Q: What surface of the target does the binder cover?

A: A largely nonpolar face, built from helices and their connecting loops, on a pentatricopeptide repeat-containing protein from Solanoideae. The structures and binding effects discussed here are all computed, with nothing measured.

Q: The target sequence is MFHVHFIKWGFGFDIYTLTALVDMYAKMGLLPFARKLFDEMEMKDVPTWNSLIAGYAKNGNVEEAFKLFSVMPSSNVISWTAMISAYSQNGKYANALAVYKEMEKDRGVKPNEVTVASVLPACANLGAMEVMKLLSFSTKCWEKEMHLMM

The starting minibinder is DEDEDEDEEDEELISEIAKLGLRLIYDGASEFISGSLRPKSEVKSEAKAIKAKYSGSPRASKLAKQLADTYLAFYLNLKKMKKKKQ

Co-folded model of the target and the binder:
């Protein structure tokens, strides 16, 4: 009731408050309510998108999470990391690595410790042949960087 | 000034850990395929060394611990799969 009354009045809560409500519903697993509030918001910042993406991922609906990620107007390291984590948590390890590799191509966004914490377990859950296949085309690049470290 | 220097140092350490982690997983897979997996005790020692190397930065230390645990679990699973083939 409060939620319906809040939306219907078009109440002037700031975007932080509205984002917090979307996040709360998403974390509670009440995705229809989170999505309805999200869709009715006139302005959606990146944290609001990321909350809903994470909510769908936690509920096992990783494909809807990716659809949201794919259409969001602007993304940041948190957005990319949320998607990588979503695939990893849902057992889609090759997809998590594919998103990580796409993130590396994006000059404006660098992986951080949370990103790496999400992708390493995904790689570790792939079979040995899959690891060799999926990482092999960048082996030369890694050898170059490892040489500098050696 | 100090905060900026710490952030840059942490970012370098995190990047280093990321590259090390992917390389270790790749090398483990290569060792499995080539039949050259190392003893469990050696891999445990290596995981311990990773944790110690990055203990000076809270952010890097947390990630290094996760890397070490992940790598060890991965490697031991490879050894388990090799044993089943025998």
């Amino acid at each position: 009731m409060f939620h319906v009354h809040f939306i219907k009045w078009g109440f002037g809560f700031d975007i932080y408050t509205l984002t917090a409500l979307v996040d709360m519903y998403a974390k509670m697993g009440l995705l229809p309510f989170a999505r309805k509030l999200f869709d009715e918001m006139e302005m959606k910042d990146v944290p609001t998108w990321n909350s809903l993406i994470a909510g769908y991922a936690k509920n096992g609906n990783v494909e809807e999470a990716f659809k949201l990620f794919s259409v969001m107007p602007s993304s940041n390291v948190i957005s990319w990391t949320a998607m990588i984590s979503a695939y990893s948590q849902n057992g889609k390890y090759a997809n998590a690595l594919a998103v990580y590799k796409e993130m590396e191509k994006d000059r404006g966004v660098k992986p951080n410790e949370v990103t790496v914490a999400s992708v390493l377990p995904a790689c570790a859950n792939l079979g040995a042949m899959e690891v060799m296949k999926l990482l092999s085309f960048s082996t030369k690049c890694w050898e170059k960087e490892m040489h500098l470290m050696m | 000034d100090e905060d900026e220097d710490e952030d840059e140092e942490d970012e370098e350490l995190i990047s280093e850990i990321a590259k090390l982690g992917l390389r270790l997983i790749y090398d483990g897979a290569s060792e499995f395929i080539s039949g050259s997996l190392r003893p469990k005790s050696e891999v445990k020692s290596e995981a311990k060394a990773i944790k110690a190397k990055y203990s000076g930065s809270p952010r890097a230390s947390k990630l290094a611990k996760q890397l070490a645990d992940t790598y060890l679990a991965f490697y031991l699973n490879l050894k388990k799969m090799k044993k089943k083939k025998q």

How do they meet?

A: The binder's first helix runs along the target from Asn112 to Met132 and nearby residues, while its third covers Glu113 to Ala124. Here, residues numbered 100 or above belong to the target and lower ones to the binder. Each mutant is compared with the template, the best design so far.

Q: What does p.Ile33Leu do in the first helix?

A: Predicted affinity is lower. Ile33 rests against the target's Ala128, Met129 and Met132, and the mutant cannot be placed reliably. Leucine only moves a branch, so the contacts offer little explanation.

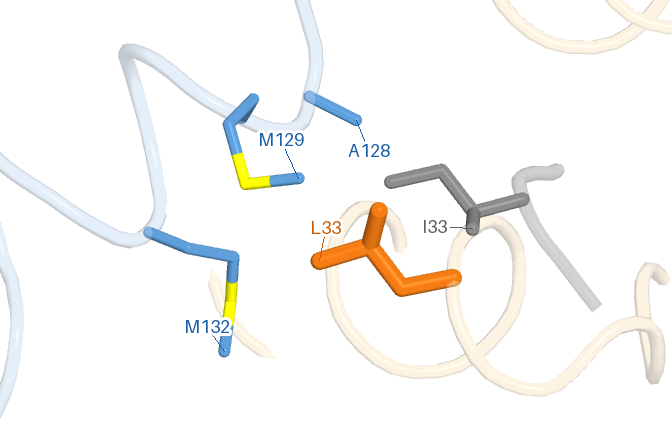
p.Ile33Leu beside Ala128, Met129 and Met132, with the old side chain gray, the new one orange and target residues blue. Dashes in these pictures mark polar contacts in a single prediction; some don't hold up in repeat predictions, and the text doesn't count them.

Q: And p.Leu78Val, in the third helix?

A: It is predicted to be damaging. Leu78 just grazes the target's Ala128, and with valine the binding position becomes uncertain. A shorter side chain that is less suited to helices may support this edge poorly.

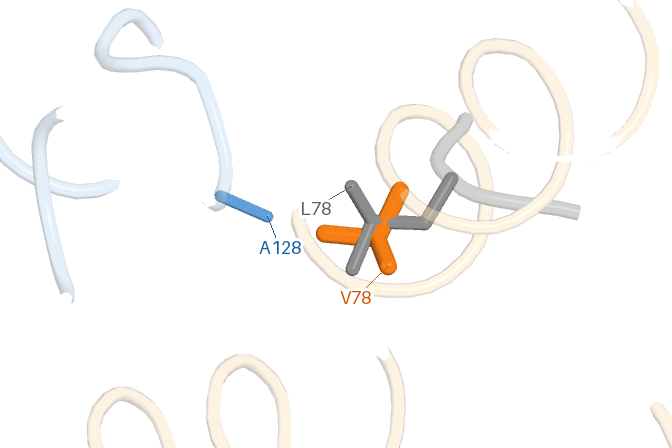
p.Leu78Val with the target's Ala128.

Q: What about p.Ile14Lys, p.Tyr26Phe and p.Gln66Ala together?

A: This mutant ranks lower. In the template, Ile14 meets Asn112 and Glu113, Tyr26 lies against Met132 and Leu135, and Gln66 hydrogen-bonds to the backbone of Ala117. The mutations add a charge, remove a hydroxyl and delete that bond. No dependable arrangement emerges, and the blame cannot be divided.

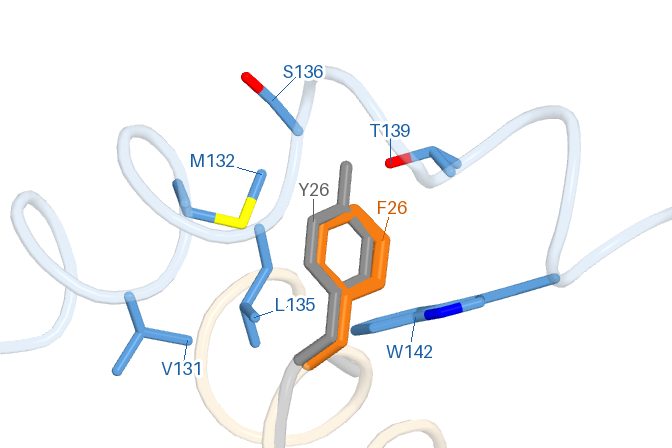
p.Tyr26Phe laid onto the template's pose, near the target's Met132, Leu135 and Trp142.

Q: How does p.Ala18Leu fare in the first helix?

A: Predicted affinity is much higher, and this becomes the template. Ala18 reaches only the target's Val116, whereas leucine also meets Tyr100, Pro111, Val119 and Leu120. It probably fills a hydrophobic hollow that alanine leaves mostly empty. The binder's Leu22 also gains Tyr100 and Leu135, though Leu63 loses Ala117.

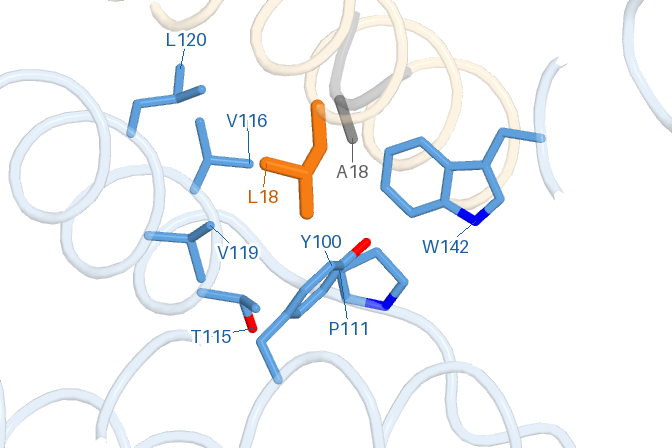
p.Ala18Leu among the target's Tyr100, Pro111, Val116, Val119 and Leu120.

Q: What happens with p.Arg59Gln in the third helix?

A: It is predicted to destabilize the complex severely. Arg59 forms a salt bridge with the target's Glu113, which neutral glutamine cannot make, and the mutant has no well-defined placement. The charge pair likely anchors this end of the interface.

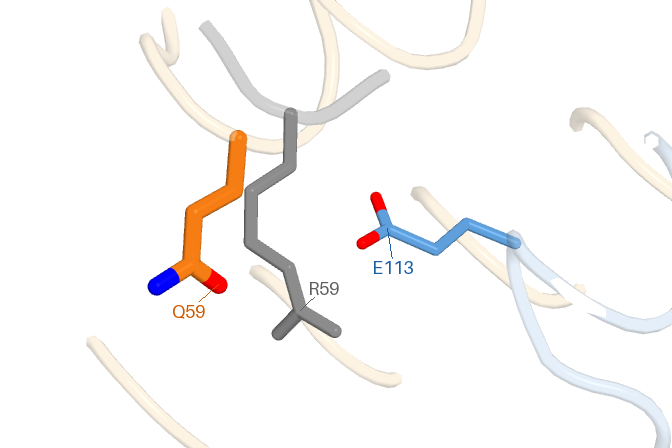
p.Arg59Gln with the target's Glu113.

Q: And p.Thr70Ser, further along that helix?

A: The mutation is predicted to be advantageous and is carried forward. Both side chains touch the target's Leu120, so the gains lie elsewhere: Ile14 meets Pro111, Leu22 meets Leu120, and Arg59 fits more closely against Glu113. Removing a methyl group may let the helices settle onto the target.

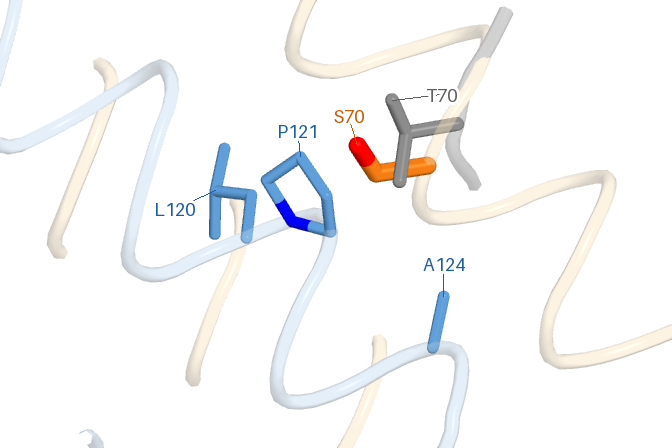
p.Thr70Ser near the target's Leu120, Pro121 and Ala124.

Q: What does p.Leu78Trp do?

A: It ranks far lower. Tryptophan makes fuller contact with the target's Ala128, but Ile14 loses Pro111, Gln66 loses Ala117, and Arg59 loses its close packing with Glu113. The bulky ring may tilt the binder, trading distant contacts for a local one.

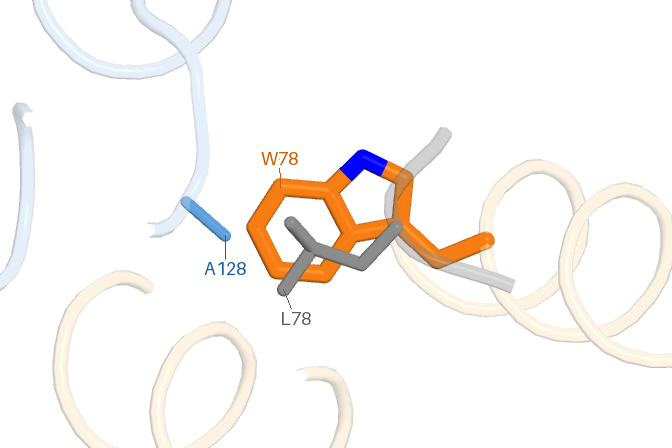
p.Leu78Trp with the target's Ala128.

Q: How does p.Ile33Leu behave in the present template?

A: Here it is predicted to be tolerated, with no clear gain, so isoleucine stays. Leucine keeps Ala128 and Met129 but loses Met132. Meanwhile, the binder's Asn77 hydrogen-bonds to the backbone of Ala124 and Leu126, and Met81 meets Gly127. An interface strengthened by Leu18 and Ser70 may absorb a change that the starting design cannot.

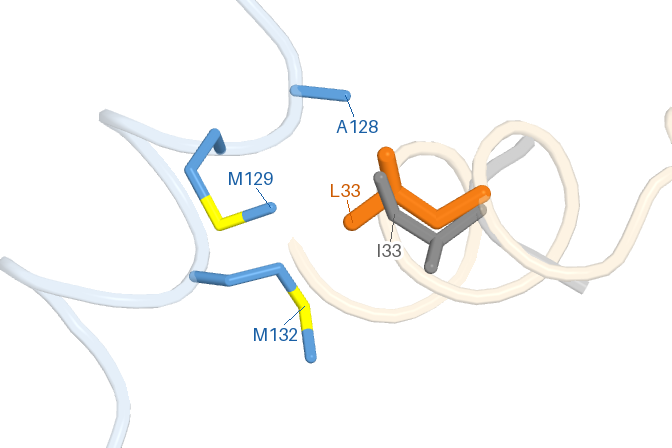
p.Ile33Leu near the target's Ala128, Met129 and Met132.

Q: What about combining p.Leu18Trp, p.Tyr26His and p.Gln66Val?

A: Predicted affinity is lower. Trp18 has the same partners as leucine, His26 keeps Met132 and Trp142 but loses Leu135, and Val66 exchanges Ala117 for Pro121. The extra Asn77 and Met81 contacts reappear, but Glu11 loses Lys110, Ile14 loses Pro111, and Leu22 loses Tyr100. Tryptophan could be crowding the hollow, although no mutation is isolated.

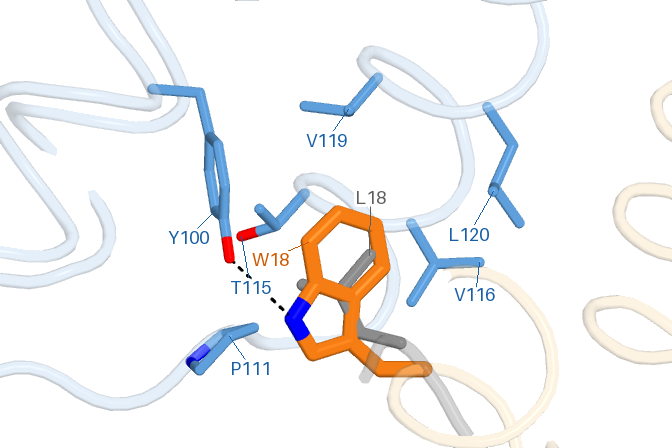
p.Leu18Trp among the target's Tyr100, Pro111, Val116, Val119 and Leu120.

Q: And p.Lys53Leu, in the second helix?

A: It is predicted to be very damaging. Neither side chain has a lasting target contact. The binder's Lys19 gains a salt bridge to Glu145, while Glu11 loses Lys110, Ile14 loses Pro111, and Arg59 loosens against Glu113. The effect seems indirect, and its cause is unclear.

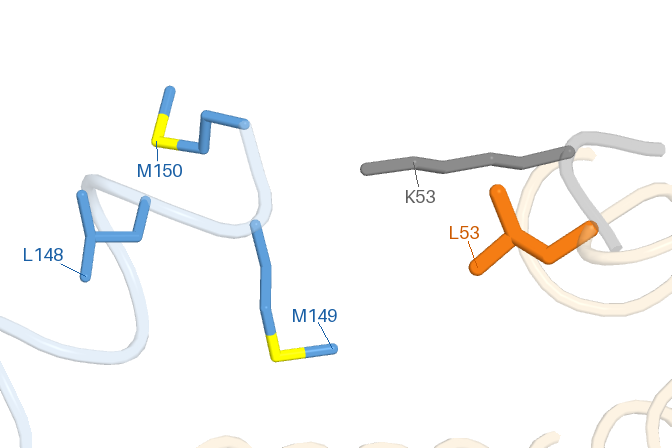
p.Lys53Leu with the target's Leu148, Met149 and Met150.

Q: What comes of p.Phe32Ile in the first helix?

A: The mutant ranks much lower. Phe32 covers the target's Ala128, and with isoleucine the complex cannot be modelled with confidence. A smaller, branched side chain may not replace the flat ring, either against the target or within the binder.

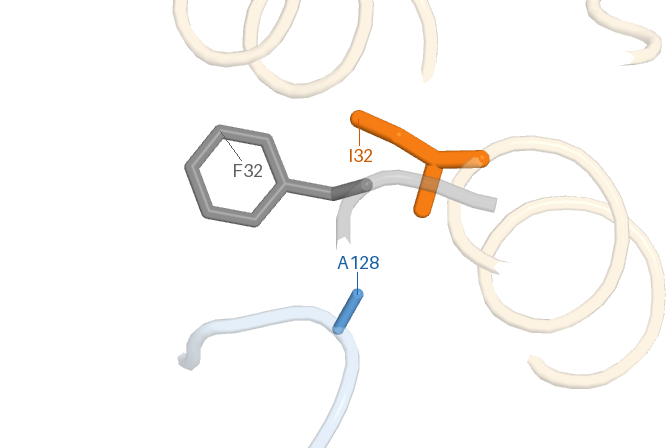
p.Phe32Ile with the target's Ala128.

Q: How do p.Asp1Ser, p.Ser30Lys and p.Gln66Ile do together?

A: They are predicted to stabilize the complex, and all three enter the template. Position 1, at the binder's tip, has no persistent target contact either way, and Lys30 touches Met132 as serine does. Ile66 extends glutamine's contact with Ala117 to Val116 and Pro121. A nonpolar side chain on that nonpolar patch is a plausible explanation, but the credit belongs to the set.

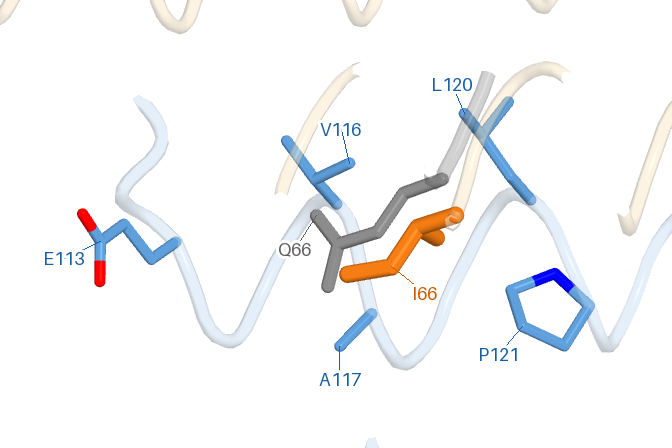
p.Gln66Ile near the target's Val116, Ala117 and Pro121.

Q: What about p.Gly21Pro, within the first helix?

A: Predicted affinity falls sharply. Gly21 only brushes the target's Leu120, and the proline mutant finds no convincing placement. Proline lacks the backbone hydrogen a helix needs, so it probably distorts the segment carrying Leu18 and Leu22.

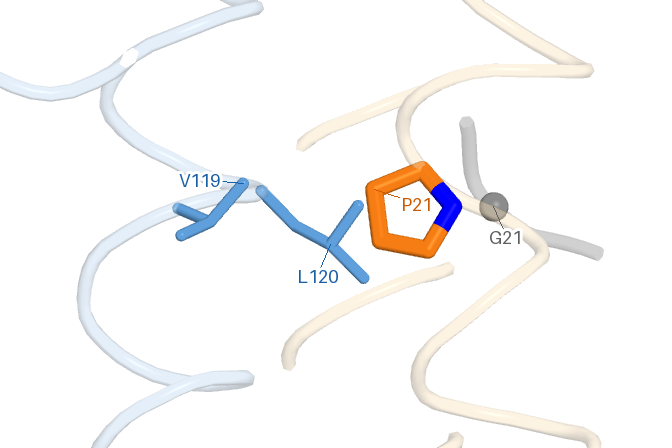
p.Gly21Pro laid onto the template's pose, beside the target's Val119 and Leu120.

Q: And p.Ile33Leu with p.Tyr75Trp and p.Asn77Lys?

A: The mutant ranks about level with the template and is not kept. Leu33 retains Ala128, Met129 and Met132, and position 75 makes no regular target contact with either ring. Asn77 skims Ala124 and Leu126, whereas lysine lies against Asn125 and Leu126. Leu78 loses Ala128, so small gains and losses may cancel.

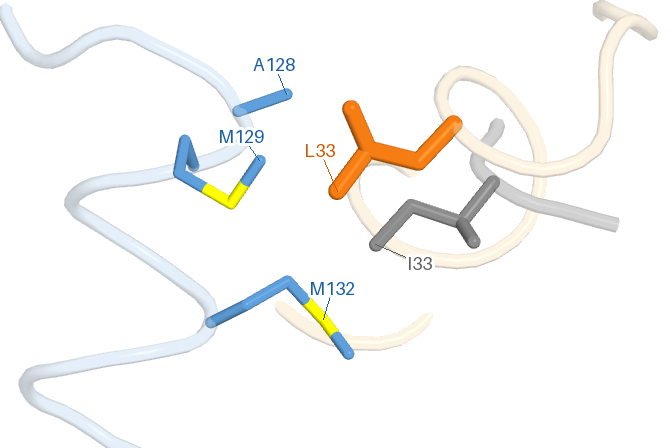
p.Ile33Leu beside the target's Ala128, Met129 and Met132.

Q: What do p.Ser15Asp, p.Leu18Glu and p.Tyr26Phe do?

A: They are predicted to destabilize the complex greatly, leaving its arrangement unresolved. In the template, Ser15 grazes Pro111, Leu18 fills the hollow, and Tyr26 meets Met132, Leu135 and Trp142. Burying glutamate among nonpolar residues is the likeliest problem, but the added aspartate, near the acidic Glu113, or the lost hydroxyl could contribute.

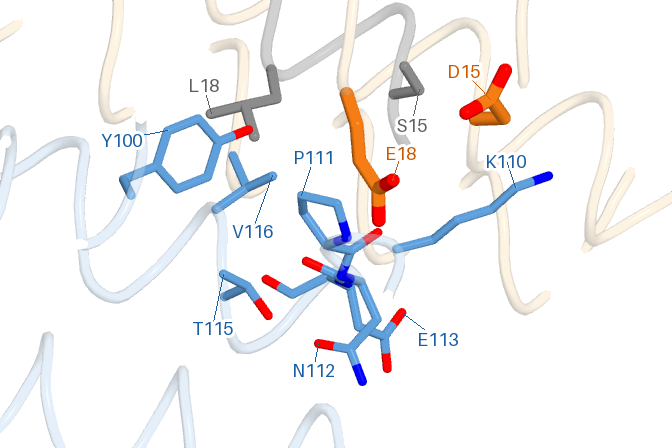
p.Leu18Glu and p.Ser15Asp near the target's Tyr100, Pro111, Glu113 and Val116.

Q: How does p.Ala64Gly fare in the third helix?

A: Predicted affinity is essentially unchanged, and alanine stays. Neither residue holds a contact with the target. Glycine usually weakens a helix, but any such cost does not show here.

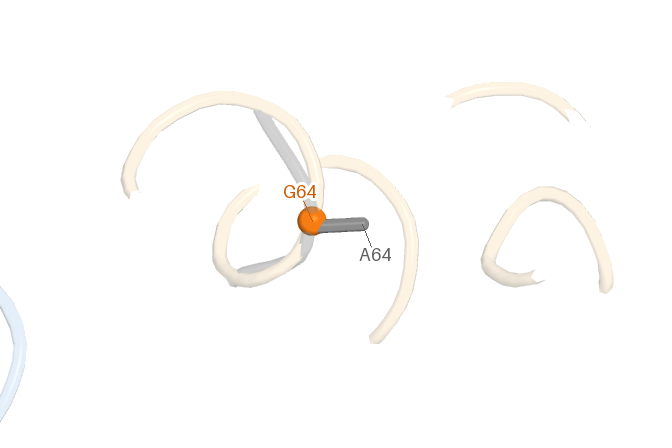
p.Ala64Gly, with no target residue close enough to be drawn.

Q: Which design is best overall?

A: The one carrying p.Asp1Ser, p.Ala18Leu, p.Ser30Lys, p.Gln66Ile and p.Thr70Ser. It ranks far higher than the start, and its interface is predicted with confidence.

Its sequence is SEDEDEDEEDEELISEILKLGLRLIYDGAKEFISGSLRPKSEVKSEAKAIKAKYSGSPRASKLAKILADSYLAFYLNLKKMKKKKQ

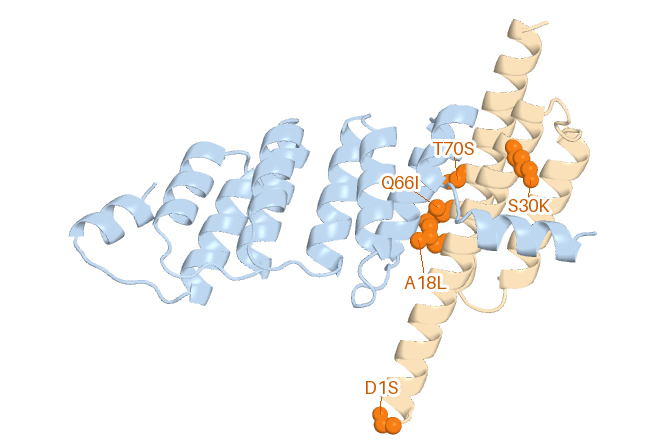
The whole final complex, with the target pale blue, the binder pale orange and side chains that differ from the start as orange spheres.

Q: What does this target want from a binder?

A: The predictions favor two helices presenting a well-fitted nonpolar face. The clearest gain comes from leucine at binder position 18, in the hollow formed by the target's Tyr100, Pro111, Val116, Val119 and Leu120. Arg59 supplies a positive charge for Glu113, Phe32 provides a ring over Ala128, and leucine suits position 78 better than valine or tryptophan. Near Leu120, the smaller Ser70 is favored over threonine.

Position 33 takes isoleucine, or leucine in the improved templates. Ile66 and Tyr26 fit their nonpolar surroundings, though both are changed only alongside other residues. The binder's Ile14, Leu22, Ile25, Ala29, Leu63, Leu67 and Phe74 complete the modelled hydrophobic face.

The predictions argue against proline at position 21, losing the charge at 59 and replacing Lys53 with leucine, even though it makes no steady contact. Less certainly, they disfavor a charged or very bulky side chain at 18. Added contact at one position is not enough if the rest of the interface loosens.